# Refining a nanobody against a bacterial transcriptional repressor

The surface covered here is a mixed patch: the edge of a β-sheet with greasy and polar side chains, a neighboring loop rich in lysine, and parts of two helices, one of them acidic. The target is a transcriptional repressor from Acholeplasmataceae, possibly one domain of it. The binder is a nanobody, which meets the patch with its three loops, CDR1, CDR2 and CDR3.

Everything said here about binding comes from computed structure models, not from laboratory measurement.

Target sequence: MRMTKNRKIVLNLLKQAKKPLSAEDIANELIKDKIDLSTIYRSLDYFDDNNLLLRFHFNNKSYYILNSSNHHHYFVCTNCLSMHEIECYLKDTLEALKTKNNFTVTNHEINIYGLCDICSNL

Starting binder sequence: EVQLVESGGGLVQAGGSLRLSCAASGSNISLNLTRWYRQAPGKQRELVASINVFGTTKYVDSVKGRFTISRDNAENTLYLQMNSLKPEDTAVYYCWDLIGGFGTTEYWGQGTQVTVSS

Predicted structure:
Amino acid sequence: MRMTKNRKIVLNLLKQAKKPLSAEDIANELIKDKIDLSTIYRSLDYFDDNNLLLRFHFNNKSYYILNSSNHHHYFVCTNCLSMHEIECYLKDTLEALKTKNNFTVTNHEINIYGLCDICSNL
Amino acid sequence: EVQLVESGGGLVQAGGSLRLSCAASGSNISLNLTRWYRQAPGKQRELVASINVFGTTKYVDSVKGRFTISRDNAENTLYLQMNSLKPEDTAVYYCWDLIGGFGTTEYWGQGTQVTVSS
Repeated sequence: MRMTKNRKIVLNLLKQAKKPLSAEDIANELIKDKIDLSTIYRSLDYFDDNNLLLRFHFNNKSYYILNSSNHHHYFVCTNCLSMHEIECYLKDTLEALKTKNNFTVTNHEINIYGLCDICSNL
Repeated sequence: EVQLVESGGGLVQAGGSLRLSCAASGSNISLNLTRWYRQAPGKQRELVASINVFGTTKYVDSVKGRFTISRDNAENTLYLQMNSLKPEDTAVYYCWDLIGGFGTTEYWGQGTQVTVSS
């Protein structure tokens, strides 16, 4: 995996943040490094192609966080961006895709969006 | 290490105004859910105002139209502008920051006293 100077800077930001960030959030944090938005998108695409990221989409924005746990099923709070692992109830469906349809599943994700307990209690 | 430091409290007459500040370090509050809480003597701590990761604000009914929560990203500071103050607003006011991500971590300031005299 090739790491350019700009890729290292973006990756280090994602490591330090430990929370989902939009590309605009990343650009704002890296103003002093003079890394433009197009370079940030190319870096995120590179990390996503190498399976380093979780990606969430809501409110017409994408949010990115490093995938440190290899889990792919989350409840995501749209008020505070907290992430909560959820159980996968798709095991039978995934097996049927293999046995009945002769499909090969290479990946799956479940992201459920809503309000967590802290944000549900006004 | 995250630290939240409130300031701007004091004694003010009813109908007056105060602006509370919460200076943050170790956390970028523009990316977080942040809130002001207050606690009057002998009462439970209550939510006053919140601003979420998108900048959407919410207020408890008793302060709507009088209080405004805001933040300054350059100074990493959360504000509460309090206008038309009433004696029932007398409390210790606390800044609160919630860092989301994998799980959550909440941080509290030490509080600043607001006293509204009639």

Numbers run sequentially along each chain, so they differ from the usual antibody schemes. On the target, the sheet contributes F58, K61, Y63, Y74, L81, S82, M83 and E85. The loops add K18 to L21, N59 and T78 to C80, and the helices add D25, N28, E29, I118 and C119.

In the starting model, CDR1 lies near K19, D25 and C80. CDR2 covers F58, N59, Y63 and N79, while CDR3 runs along L81 and M83. Each candidate below is compared with the current lead, which at first is the starting design.

## 1. N52D + G100F

This candidate changed CDR2 and CDR3 together, and it was far less likely to bind, by the model. In the current lead, the binder's N52 hydrogen-bonded to the target's N79 and lay against it, while G100 only grazed the stretch around C80 to S82. The candidate gave no trustworthy placement, so its new contacts cannot be read. A large aromatic ring may be hard to fit where glycine had no side chain, but D52 could equally be to blame. The lead stayed unchanged.

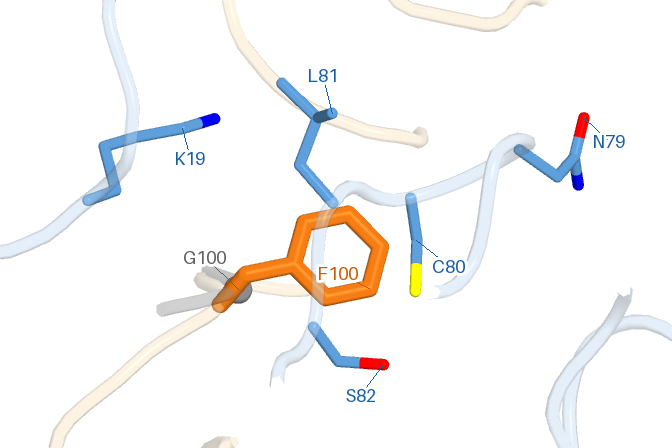
Close-up of G100F laid onto the earlier design's pose, near target residues K19, N79, C80, L81 and S82, with the old side chain gray, the new one orange and the target blue. The close-ups each come from a single predicted structure, whose polar contacts are dashed; only those that persist from model to model count as bonds in the text.

## 2. N28Y + K58F

These replacements put an aromatic residue in CDR1 and another in CDR2. Predicted affinity fell sharply. N28 had hydrogen-bonded to the target's E29, and K58 had only brushed L122. Tyrosine is much bulkier than asparagine, which may have disturbed the spot beside E29. With no reliable pose, neither replacement can be singled out, and neither was kept.

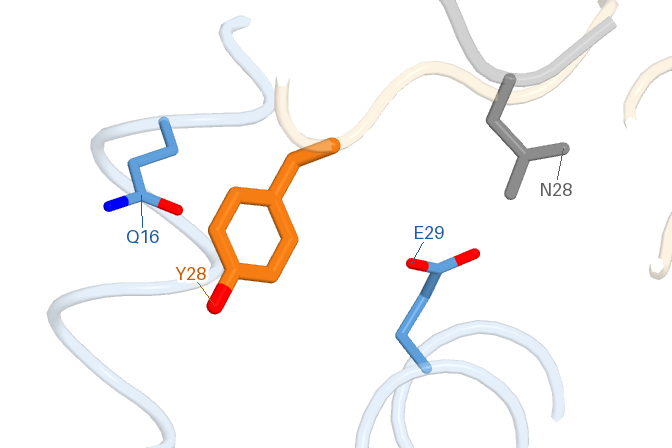
Close-up of N28Y laid onto the earlier design's pose, near target residues Q16 and E29.

## 3. F102L + G103N

Both replacements sat in CDR3, and the candidate was predicted to bind better. F102 had lain against L54, I65, Y74 and M83 of the target; L102 kept only Y74 and M83. G103 had paired backbone to backbone with M83, whereas N103 held no lasting contact. The binder's N32 also lost its hydrogen bond to K19. Fewer contacts do not explain a gain, though leucine did keep the position greasy. L102 and N103 were carried forward.

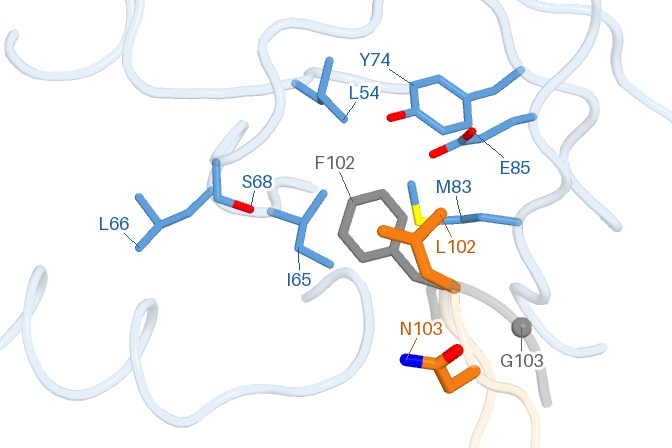
Close-up of F102L and G103N, near target residues L54, I65, L66, S68, Y74, M83 and E85.

## 4. L31I + T104P

Here CDR1 exchanged one greasy residue for another, and CDR3 took on a proline. The model again rated the candidate more likely to bind. I31 kept what L31 had: a hydrogen bond from its backbone to K19 and packing against D25. P104 rested on S82, as T104 had. Elsewhere, V53 gained contact with N79 and N28 lost its hydrogen bond to E29. These small shifts leave the improvement unexplained. I31 and P104 joined the current lead.

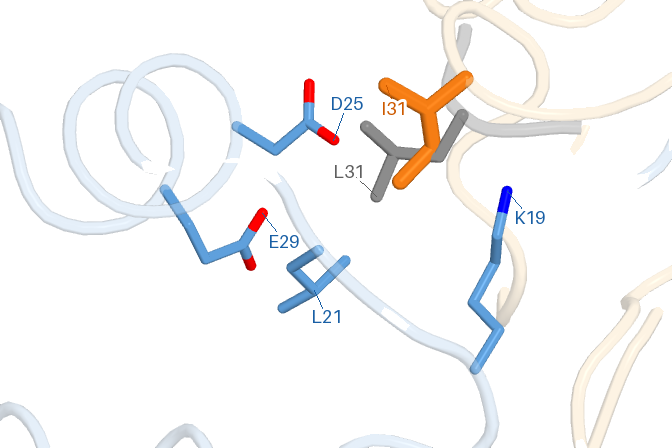
Close-up of L31I, near target residues K19, L21, D25 and E29.

## 5. L33M + G100S

This pair altered two neighbors of the target's C80, one in CDR1 and one in CDR3. It was much less likely to bind, by the model. Yet M33 kept L33's contact with C80 and added C119, while S100 gained a hydrogen bond to the backbone of C80 and packed against C80 and S82. Losses were modest: V53 let go of N79, and F54 of N59. The contacts do not account for so large a drop. The lead was retained.

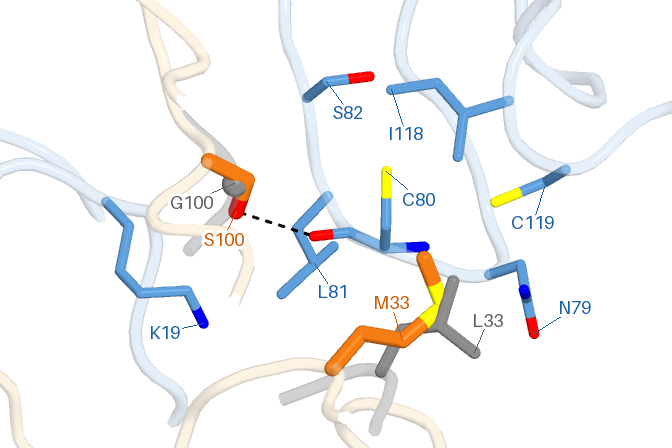
Close-up of L33M and G100S, near target residues K19, N79, C80, L81, S82, I118 and C119.

## 6. N28H + R35T

Both replacements were in CDR1, and predicted affinity fell by a wide margin. N28, by now only grazing E29, became a histidine with no lasting contact. R35 had touched I118 and C119 lightly; T35 merely brushed L122. The rest of CDR1 shifted as well: I31 lost K19 and D25, and L33 lost C80, although N32 gained a hydrogen bond to C80's backbone. Losing the long, charged arginine may have contributed, but N28H was not tested apart from it. Neither was adopted.

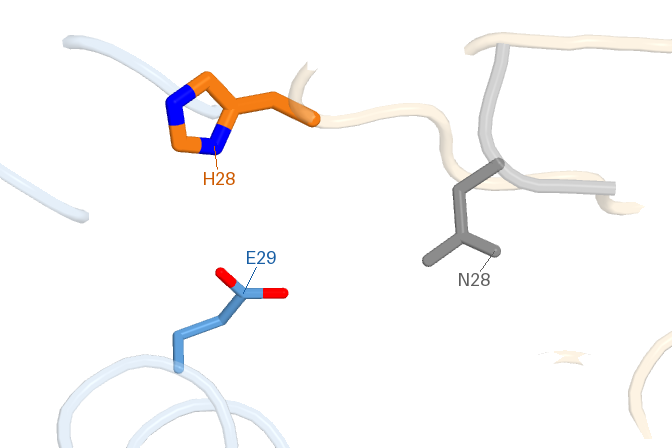
Close-up of N28H with the old binder laid onto the new pose, near target residue E29.

## 7. I99T + G101H

This candidate made two CDR3 residues more polar, and it was predicted to bind much worse. I99 had lightly touched K18 and K19; T99 held nothing lasting. G101 had paired through its backbone with L81 and M83. H101 kept M83 but exchanged L81 for K18, and its side chain met K19, P20, I65 and M83. I31 also lost D25. The added bulk at 101 may have displaced the strand pairing. The current lead stood.

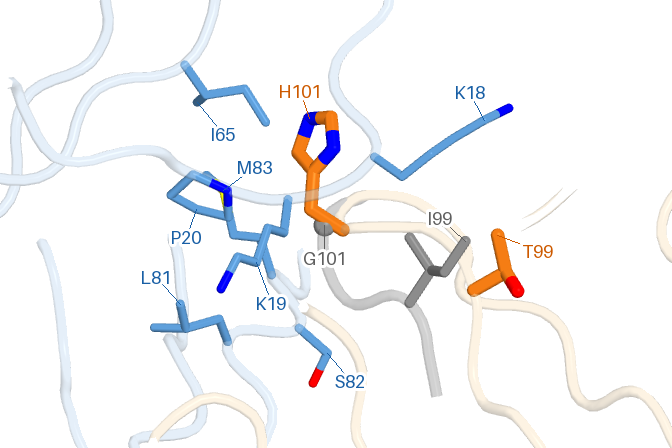
Close-up of I99T and G101H, near target residues K18, K19, P20, I65, L81, S82 and M83.

## 8. V53S + G100I

CDR2 lost a greasy side chain here, while CDR3 gained one. By the model, the candidate was far less likely to bind. V53 had packed against N79, C80 and L81, and G100 had made only glancing contacts nearby. No dependable pose emerged. Serine is smaller and more polar than valine, so it may cover C80 and L81 less well, but G100I came with it. Both were dropped.

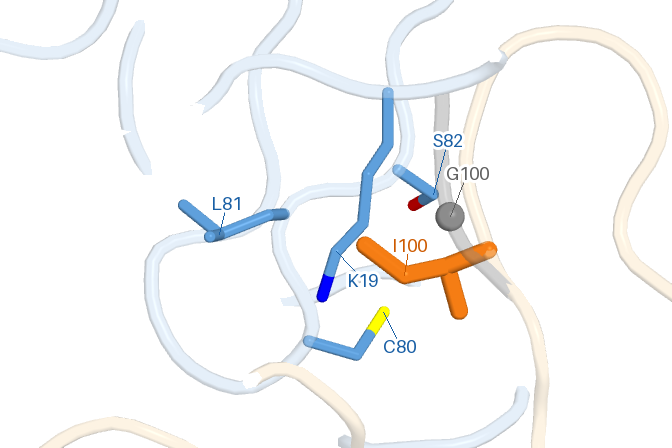
Close-up of G100I, near target residues K19, C80, L81 and S82.

## 9. T34N + F54Q

This pair placed an amide side chain in CDR1 and another in CDR2. The candidate was more likely to bind, by the model. Position 34 had no lasting target contact before or after. F54 had packed against F58, N59 and Y63; Q54 still packed on F58 but now hydrogen-bonded to N59 and Y63. A polar side chain plausibly suits those two polar-capable neighbors, though T34N may also have played a part. N34 and Q54 entered the lead.

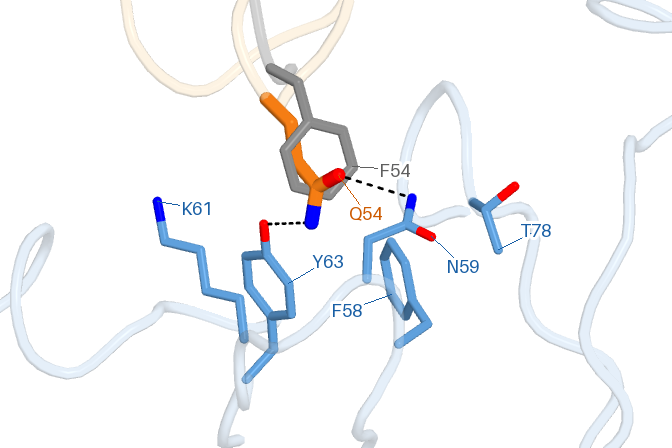
Close-up of F54Q, near target residues F58, N59, K61, Y63 and T78.

## 10. R35F + Q54I

Two greasy residues replaced polar ones, in CDR1 and CDR2. Predicted affinity fell. R35 had hydrogen-bonded to the backbone of I118, while F35 packed on L122 instead. Q54 gave up its hydrogen bonds, and I54 only skimmed N59 and Y63. Neither new side chain can form the hydrogen bonds of the old one, which may explain the decline. The lead kept R35 and Q54.

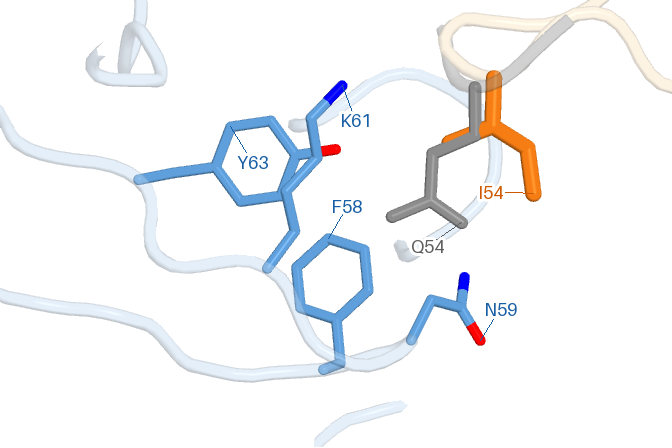
Close-up of Q54I, near target residues F58, N59, K61 and Y63.

## 11. L33F + G100Y

Here two aromatic residues were introduced around the target's C80. The candidate was predicted to bind far worse. L33 had packed on C80, with G100 close by making slight contacts. The model offered no pose worth reading for the new rings. Crowding is a reasonable guess, but the two effects cannot be separated. The current lead was unchanged.

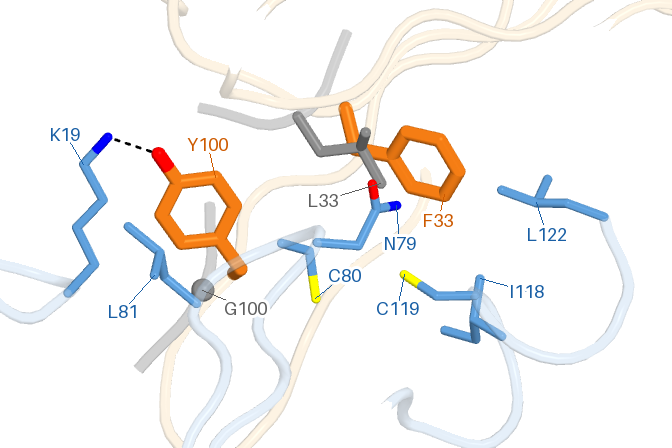
Close-up of L33F and G100Y, near target residues K19, N79, C80, L81, I118, C119 and L122.

## 12. R35F + G101H

This candidate combined two replacements seen earlier with other partners. It was much less likely to bind, by the model. At stake were R35's hydrogen bond to the backbone of I118 and G101's backbone pairing with L81 and M83. The new placement was too uncertain to show what survived. Phenylalanine cannot replace arginine's hydrogen bond, a possible part of the loss. Neither replacement was kept.

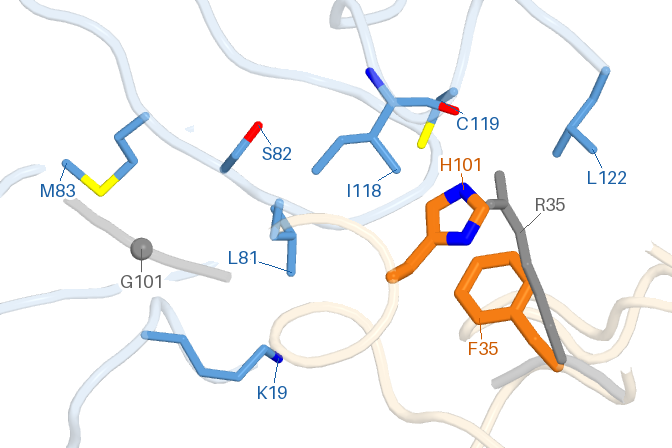
Close-up of R35F and G101H laid onto the earlier design's pose, near target residues K19, L81, S82, M83, I118, C119 and L122.

## 13. L33M + G100S

The pair from candidate 5 returned, now beside N34 and Q54. It was again predicted to bind worse, though by a smaller margin than before. M33 touched N79, C80 and C119, and S100 again hydrogen-bonded to C80's backbone while packing on C80 and S82. I99 gained contact with K18. More contacts accompanied a poorer prediction, and nothing in them says why. L33 and G100 remained.

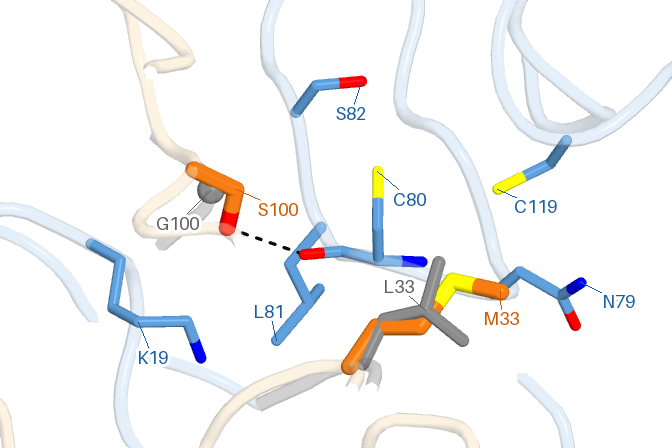
Close-up of L33M and G100S, near target residues K19, N79, C80, L81, S82 and C119.

## 14. G101W + P104H

Two ring-bearing side chains entered CDR3, and predicted affinity dropped steeply. G101 had paired with L81 and M83 through its backbone, and P104 had packed on S82. The candidate's pose was not reliable enough to trace either contact. Tryptophan's size may be a poor match for a position held by glycine, but P104H could share the blame. The lead carried on as it was.

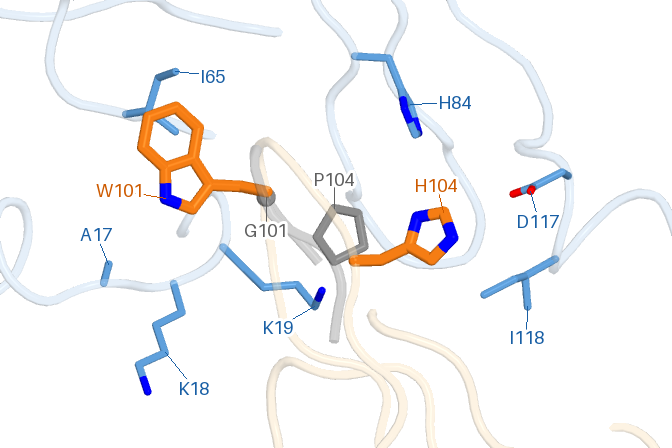
Close-up of G101W and P104H, near target residues A17, K18, K19, I65, H84, D117 and I118.

## 15. I31L + N32L

The first replacement restored the starting residue at 31; the second put a greasy residue beside it. The candidate was less likely to bind, by the model. L31 kept the backbone hydrogen bond to K19 and the contact with D25, and packed on K19 too. L32 also packed on K19, which N32 had barely reached, and K58 gained L122. Contacts grew while the prediction worsened, so they do not explain it. I31 and N32 stayed.

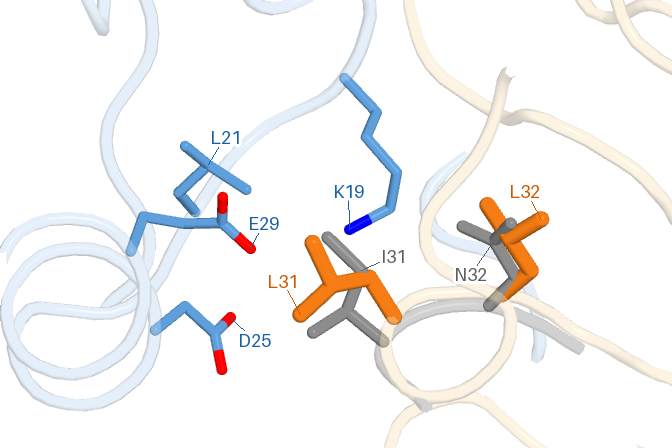
Close-up of I31L and N32L, near target residues K19, L21, D25 and E29.

## 16. L33Q + G100I

This candidate made position 33 polar and position 100 greasy. It was predicted to bind far worse. L33's packing on C80 and G100's faint contacts were the features at risk, and no convincing pose replaced them. Glutamine's polarity may suit the spot facing C80 poorly, though G100I clouds the matter. Both were set aside.

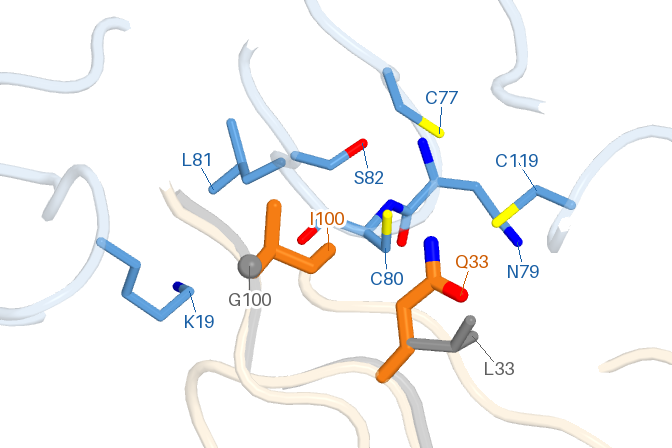
Close-up of L33Q and G100I laid onto the earlier design's pose, near target residues K19, C77, N79, C80, L81, S82 and C119.

## The overall best

The best design was the lead established by candidate 9. It carries L31I, T34N, F54Q, F102L, G103N and T104P, and is far more likely to bind than the starting design, by the model.

Final binder sequence: EVQLVESGGGLVQAGGSLRLSCAASGSNISINLNRWYRQAPGKQRELVASINVQGTTKYVDSVKGRFTISRDNAENTLYLQMNSLKPEDTAVYYCWDLIGGLNPTEYWGQGTQVTVSS

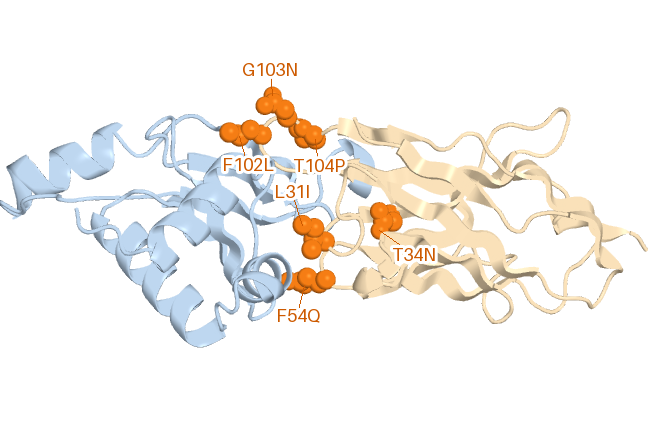
The whole final complex, with the target pale blue, the binder pale orange and the side chains that differ from the start shown as orange spheres.

## What this target wants from a binder

The predictions favor a greasy center around the target's C80. V53, L33 and L98 pack there, and W96 and L98 cover I118. Methionine, phenylalanine and glutamine at 33 all fared worse, but always alongside a change at G100. W96 and L98 were never varied, so their value is inferred from contacts alone.

Around that center, the predictions favor polar partners. Q54 suits N59 and Y63, N52 bonds to N79, and R35 reaches the backbone of I118. Every replacement of R35 came with a poorer prediction, though never on its own. In CDR1, isoleucine at 31 holds K19 through its backbone and rests on D25.

In CDR3, the predictions favor glycine at 100 and 101. Every side chain tried at either position, small or large, accompanied a loss, always with a second replacement present. G101 pairs with L81 and M83, while L102 supplies a modest greasy contact with Y74 and M83, and P104 rests on S82.

What to avoid, then, is bulk at the two glycines, loss of R35, and a greasy residue in place of Q54. Extra contacts are also a weak guide: several candidates gained them and were still predicted to bind worse.